# Side-chain swaps in a minibinder against fasciclin-like arabinogalactan protein 6

The target is fasciclin-like arabinogalactan protein 6 from Arabidopsis thaliana.

Target sequence: QPTAPAPTTEKSPINLTAILEAGHQFTTLIQLLNTTQVGFQVSVQLNSSDQGMTIFAPTDNAFNKLKPGTLNSLTYQQQIQLMLYHIIPKYYSLSDLLLASNPVRTQATGQDGGVFGLNFTGQAQSNQVNVSTGVVETRINNALRQQFPLAVYVVDSVLLPEELFGTKTTPTGAPAPKSSTSSSDADSPAADDEHKSAG

Starting binder sequence: DDKYRRDLDELVRFLYREMRRRFGPGLPRRFYREFDRLARLYARRYEFLKRIYRGDPERLEHAFWDLFPKFIVHVEGLFDKAEAYLAQ

The two are predicted to dock like this:
């Protein structure tokens, strides 16, 4: 039976799932973080990082606004990319977001190594921050946590990266070019008619 | 004192436990050998990142956390093959 630390201010490992459960509206997000193993990555990365993390948490209502089948049409790798797109590998308070240089890099990358970004705009006096992906724009409603090394902000829309959902992208699910003929040779291949060598 | 190597080792242990949990003892030894091969491959990829980003800890950190989910995807491919084998 685990020993509870002092109420939420102790140096014990920060538990993202517990934070989301306390918010009561994040059942779909918790499920996706579990099935993609991104929840596991967050736990390891947060414990190891000196820069902290910022996470945007769409509510269950935000997921309900998605066209039916949107998540099921994504490959497993694309679901991981979607979850990582909601993560910035640096702690940002709301005021930090207003001062950040757009685009802010997320943890999500494409097959080519390109980093998916988020754009933040807002009104400093009201502390209202909007986040935009190129596909959606939504407001940050509130914070479930805003204390270094972790910020968790609630959003009313799933943050959909333009790289996966943009109108000019190739059909969803198309892999990067799979070249079996370009420099794929191995030093000691084994086959019935193998004569190629590889580097 | 290589914190990223410890983090990678933790991921390896996690995925190995998932492999054992999902497929149990009925899986042929060759699947476990392939898992070991992937784990060694990604350890080598991490060591390469350390070399090319020597002196640039911020870029090393970014590249490492990009490597992390790539290993998960690769291992999931192996798990798909294991599932197909057991469905026969």
């Amino acid at each position: 039976q685990p020993t509870a630390p002092a109420p939420t201010t102790e140096k014990s490992p920060i538990n993202l799932t517990a934070i989301l459960e306390a918010g009561h509206q994040f059942t779909t997000l918790i499920q996706l973080l579990n099935t993609t193993q991104v929840g596991f990555q967050v736990s390891v990365q947060l414990n190891s990082s000196d820069q902290g993390m910022t996470i945007f948490a769409p509510t269950d209502n935000a997921f309900n606004k998605l066209k039916p089948g949107t998540l099921n049409s994504l490959t497993y790798q694309q679901q991981i990319q979607l979850m990582l797109y909601h993560i910035i590998p640096k702690y940002y308070s709301l005021s930090d977001l207003l001062l950040a240089s757009n685009p802010v890099r997320t943890q999500a990358t494409g097959q080519d190594g390109g980093v998916f970004g988020l754009n933040f705009t807002g009104q400093a006096q009201s502390n209202q921050v909007n986040v935009s992906t190129g596909v959606v724009e939504t407001r940050i409603n509130n914070a479930l946590r805003q204390q270094f090394p972790l910020a968790v902000y609630v959003v009313d829309s799933v943050l959909l990266p333009e790289e996966l959902f943009g109108t000019k992208t190739t059909p969803t699910g198309a892999p990067a070019p799979k070249s079996s003929t370009s420099s794929s040779d191995a030093d000691s291949p084994a086959a019935d008619d193998e004569h190629k060598s590889a580097g | 004192d290589d914190k990223y190597r410890r983090d990678l080792d933790e991921l390896v242990r996690f995925l190995y436990r998932e492999m054992r949990r999902r497929f149990g003892p009925g899986l042929p030894r060759r699947f476990y050998r392939e898992f070991d091969r992937l784990a060694r491959l990604y350890a080598r990829r991490y060591e390469f990142l350390k070399r090319i980003y020597r002196g640039d800890p911020e870029r090393l950190e970014h590249a490492f956390w990009d490597l992390f989910p790539k290993f998960i995807v690769h291992v999931e491919g192996l798990f798909d093959k294991a599932e197909a084998y057991l469905a026969q």

All complexes are modelled, and the binding outcomes drawn from them are predictions, not measurements.

## K70R

Computationally, the binder carrying K70R probably binds less well than the starting design, which remains the baseline. K70, on helix 3, has no stable partner, whereas arginine hydrogen-bonds to target T109, S197 and the G110 backbone. The binder shifts, however, and lost packing of W65 against target Q41 and F68 against target F40 may outweigh those bonds.

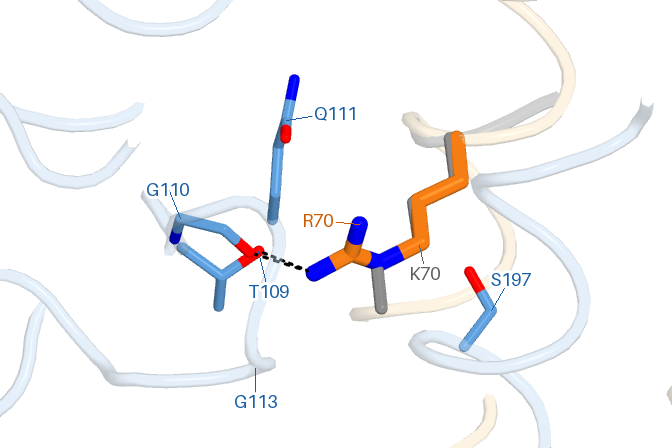
K70R near target T109, G110 and S197, with the old side chain gray, the new orange and target residues blue. Throughout, dashed lines are the polar contacts of just the one model drawn; only those that persist from model to model count as bonds in the text.

## F14M

With F14M on helix 1, predicted binding probably weakens. Both side chains lie against target Q37 and F40, so the contacts do not explain the difference.

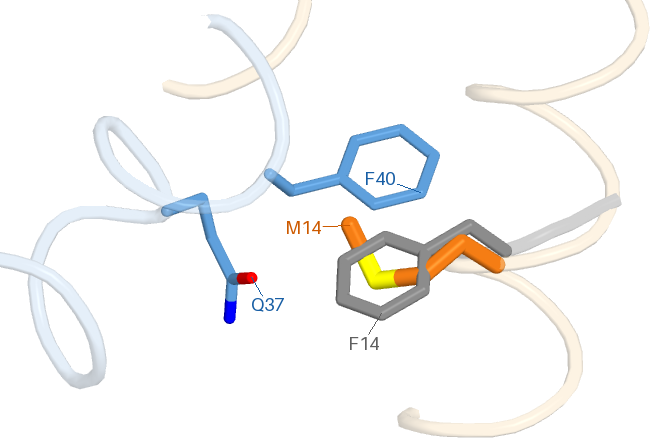
F14M beside target Q37 and F40.

## K3Y and I72W

If K3Y and I72W are introduced, the predicted verdict is severe impairment. In the baseline, K3 bonds to the target's S48 backbone and I72 rests against target Q37. The variant cannot be placed reliably, leaving the role of either larger side chain unresolved.

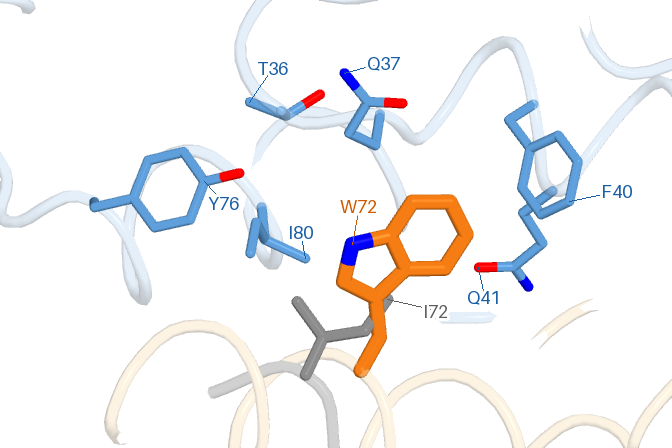
I72W with target Q37, F40 and Q41.

## D7A and F14M

This design pairs D7A with F14M, and predicted affinity is maintained. Alanine largely gives up D7's packing against target V44 and loses its hydrogen bond to S48, while M14 keeps the same partners. The binder moves and its R22 bonds to target Y76, possibly compensating. Neither swap is kept.

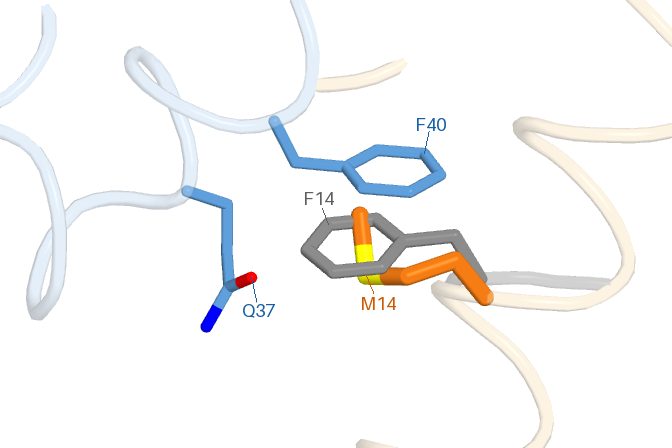
F14M at target Q37 and F40, with the old binder superposed.

## E61Q

In the model, the E61Q binder compares very unfavorably with the baseline. This helix 3 residue loses its charge and grazes target H195 instead of S49 as the binder repositions. Such faint contacts do not account for the large decline.

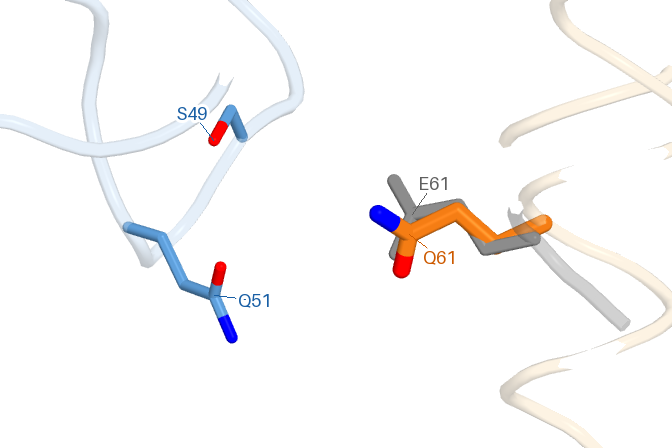
E61Q near target S49 and Q51.

## V73Y

Once V73Y enters helix 3, the binder is predicted to become much weaker. Tyrosine extends valine's contact with target Q77 to Q81 and Q111. Accommodating the ring may displace the helix, since binder W65, D66 and F68 all lose contacts.

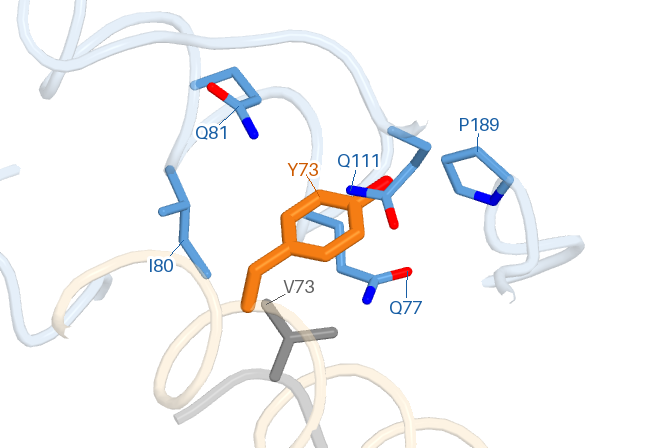
V73Y among target Q77, Q81 and Q111.

## K3Q

For K3Q, the computed verdict is no change, and lysine stays. Glutamine rests against target S48 instead of bonding to its backbone, suggesting that this bond is dispensable.

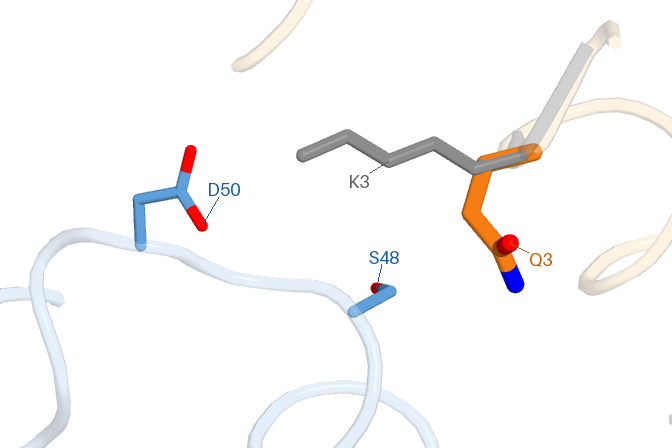
K3Q near target S48 and D50.

## D7H and P69I

D7H is combined with P69I, and predicted affinity worsens. Histidine keeps the bond to target S48 but leaves V44, while binder position 69 trades target L84 for Q37. Binder L11 and F14 both lose target F40, a plausible hydrophobic cost that cannot be assigned to either swap.

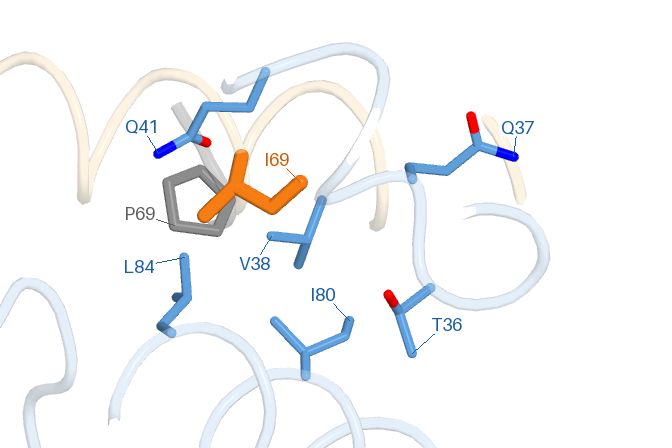
P69I with target Q37 and L84.

## F14L and F68Y

Computationally, the binder carrying F14L and F68Y binds far less well than the baseline. Leucine retains target F40 but loses Q37, and tyrosine retains target Q41 but loses F40 and V44. Reduced coverage of this nonpolar patch may contribute.

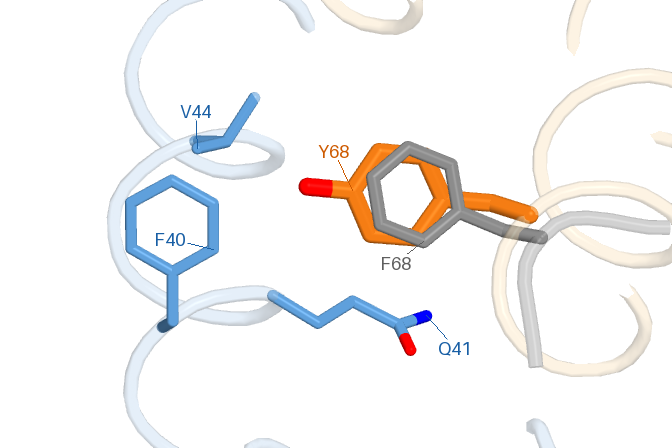
F68Y facing target F40, Q41 and V44.

## F48R

Once F48R is introduced, predicted binding tightens, and this design becomes the baseline. Neither residue at this helix 2 position holds a lasting target contact, so the interface offers no direct explanation.

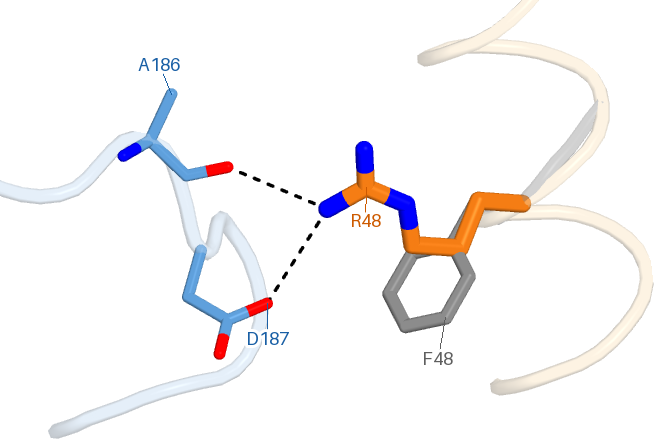
F48R with target A186 and D187.

## F14M on the F48R baseline

If F14M is added now, the predicted verdict is no change, and it is not retained. Flexible, nonpolar methionine again covers target Q37 and F40 as phenylalanine does.

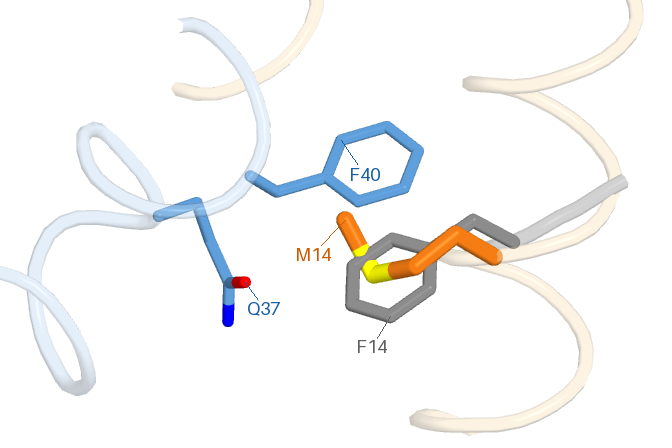
F14M against target Q37 and F40.

## P69N

The swap is P69N on helix 3, and computed affinity holds level. Asparagine keeps proline's contact with target L84, adds I80 and hydrogen-bonds to Q41. These additions bring no net benefit, so the baseline stands.

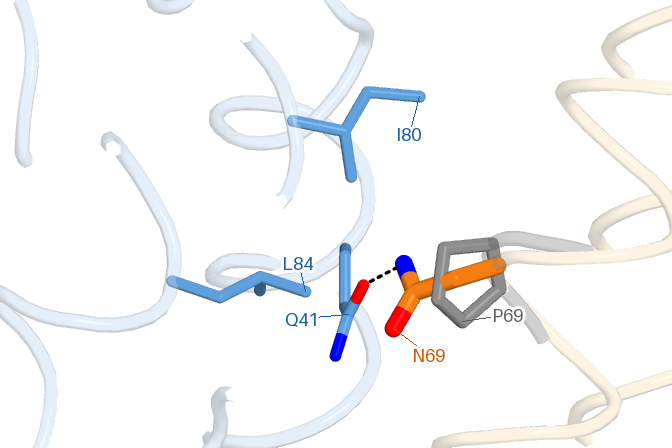
P69N among target Q41, I80 and L84.

## F14M, P69V and I72F

In the model, the binder carrying F14M, P69V and I72F compares favorably with the baseline, and all three carry forward. M14 contacts only target F40, V69 adds target Q107 to L84, and F72 reaches beyond target Q37 to V38 and Q41. The shifted binder also engages the target's S49–Q51 loop through E58 and E61. Fuller nonpolar packing by helix 3 may help, although neither swap there is tested alone.

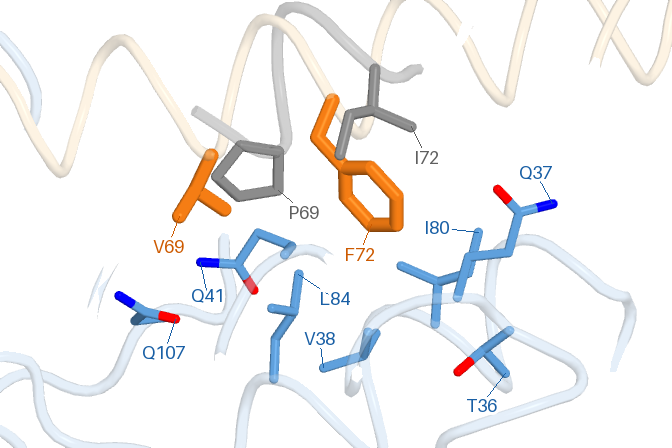
I72F and P69V with target Q37, V38, Q41, L84 and Q107.

## D7A and I52R

With D7A and I52R, predicted binding becomes neither tighter nor weaker, and both are dropped. Alanine again only brushes target V44 and S48. On helix 2, arginine replaces an unengaged isoleucine and forms a salt bridge with target D193, but also approaches the like-charged K196. Gains and losses may cancel.

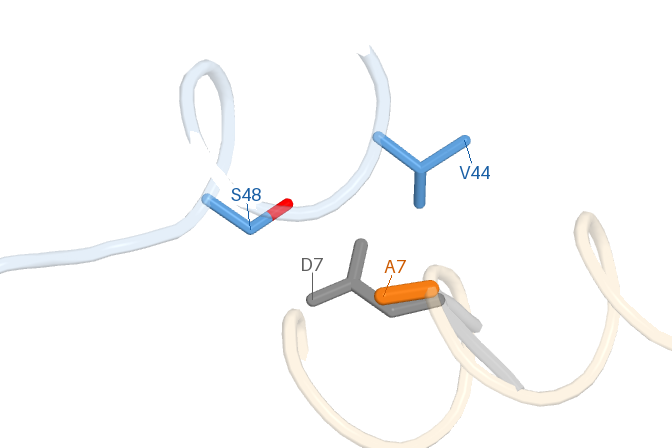
D7A beside target V44 and S48.

## E61K, F72H and V73Q

If E61K, F72H and V73Q are introduced, the computed verdict is severe impairment. Lysine forfeits E61's hydrogen bonds to the target's S49–Q51 loop. Histidine replaces F72's packing with hydrogen bonds to target T36, Q37 and Y76, and Q73 meets target D192 in an altered pose. Losing both the loop bonds and the aromatic packing is a likely cause.

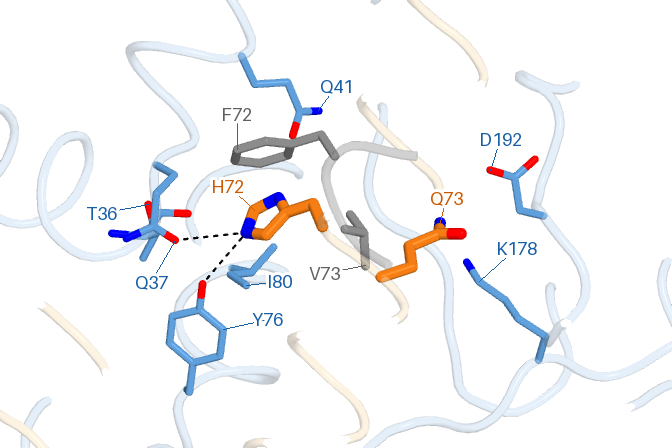
F72H and V73Q with target T36, Q37, Y76 and D192.

## K3H and D7Q

This design pairs K3H with D7Q, and predicted affinity falls. Both residues still bond to target S48, but K3's salt bridge to target D50 and D7's packing against target V44 disappear. Because alanine is tolerated at position 7, losing V44 alone seems an insufficient reason.

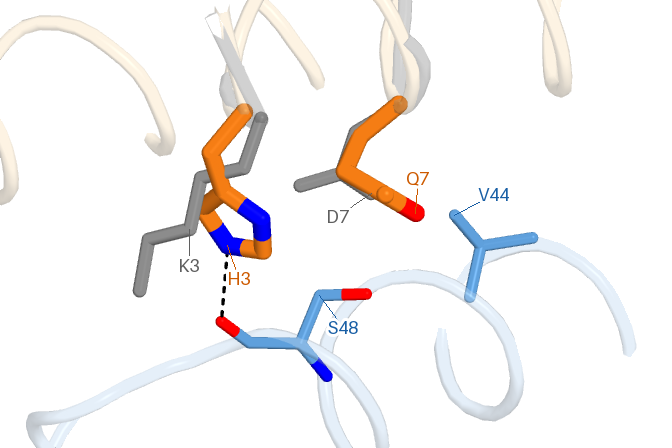
D7Q and K3H near target V44 and S48.

## W65S and V69Y

Computationally, the binder carrying W65S and V69Y fares far worse than the baseline. There, W65 covers target Q45, S48 and S49, and V69 meets target L84 and Q107. The variant has no dependable pose; removing a broad ring or crowding position 69 could each be responsible.

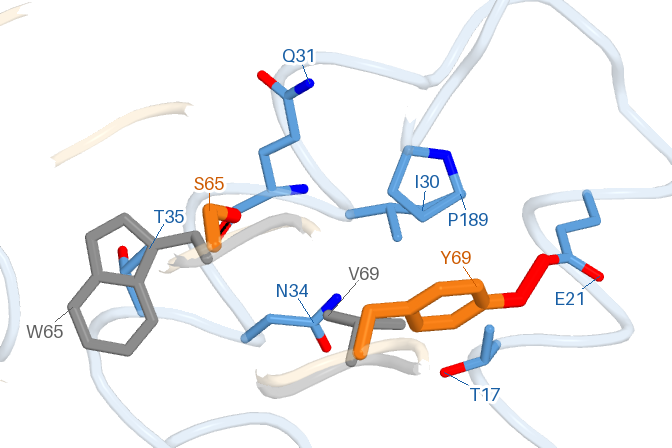
V69Y and W65S with target I30, Q31 and N34.

## K70R and E76G

Once K70R and E76G are introduced, predicted binding tightens, giving a new baseline. R70 only skims target T109, and glycine relinquishes glutamate's bonds and packing around target Y76, Q77 and I80. The binder resettles, with R22 reaching target Y76 and the T35 backbone, and V69 reaching target Q41. Removing the glutamate may allow this fit. K70R alone is probably unfavorable in the starting design, but the swaps are not separated here.

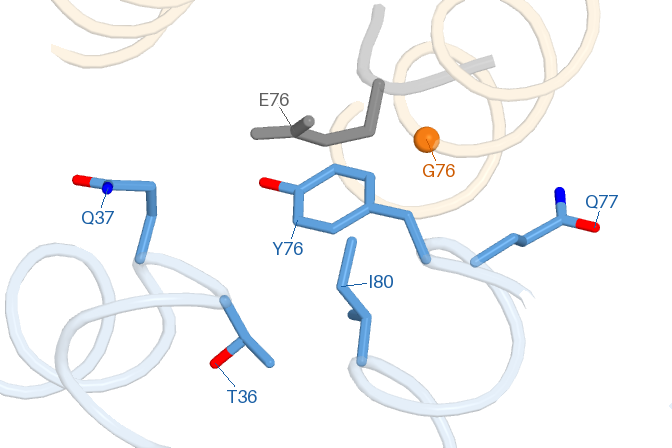
E76G beside target Y76, Q77 and I80.

## H62E, F68Y and G77E

For H62E, F68Y and G77E together, the predicted verdict is no change, and none is kept. E62 meets target Q51 more fully than histidine, Y68 preserves packing against target Q41 and V44, and position 77 still only grazes target Q77. Tyrosine at 68 thus appears tolerable in this setting.

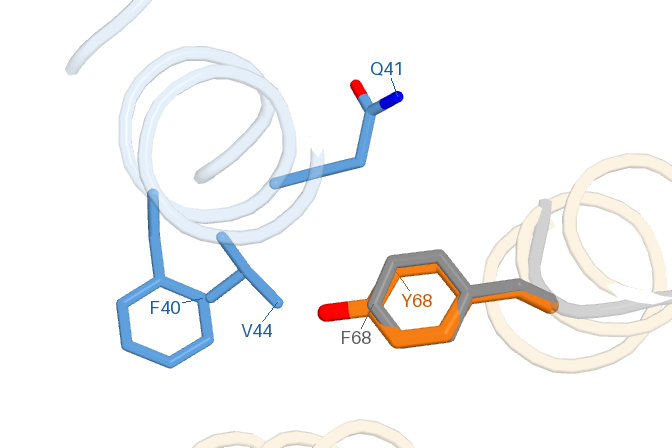
F68Y near target F40, Q41 and V44.

## The best design and the target's preferences

The best design carries F14M, F48R, P69V, K70R, I72F and E76G, and is predicted to bind far better than the start, with a confidently modelled interface.

Final binder sequence: DDKYRRDLDELVRMLYREMRRRFGPGLPRRFYREFDRLARLYARRYERLKRIYRGDPERLEHAFWDLFVRFFVHVGGLFDKAEAYLAQ

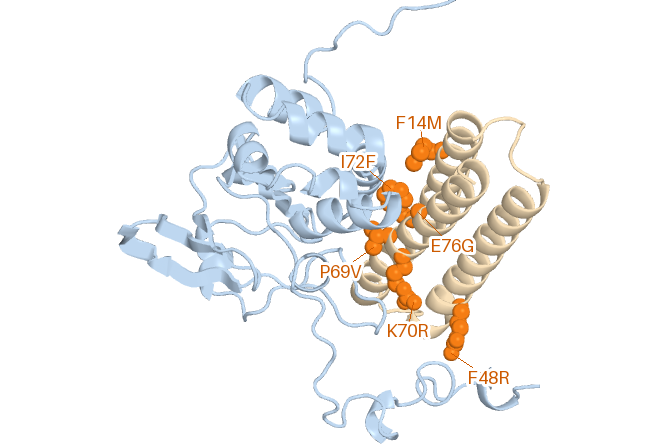
The final complex, with the target pale blue, the binder pale orange and side chains that differ from the start as orange spheres.

The predictions favor nonpolar coverage of the target's helical stretches T35–S48 and Y76–L84. Binder helix 3 supplies aromatics at 65, 68 and 72 and compact valines at 69 and 73, while L11 and M14 on helix 1 cover target F40. Polar residues secure the edges: K3 and D7 bond to target S48, E61 to the adjoining loop, R22 to target T35, and D80 to target T75–Q77. Arginine at binder position 48 is favored without an evident contact, as is glycine at 76 when paired with R70.

The predictions disfavor glutamine at binder position 61 and tyrosine at 73. On evidence from combined swaps only, they also argue against shrinking W65, enlarging D7, or placing lysine at 61, isoleucine or tyrosine at 69, or histidine or tryptophan at 72. Extra hydrogen bonds alone do not reliably improve predicted binding, particularly when central packing is lost.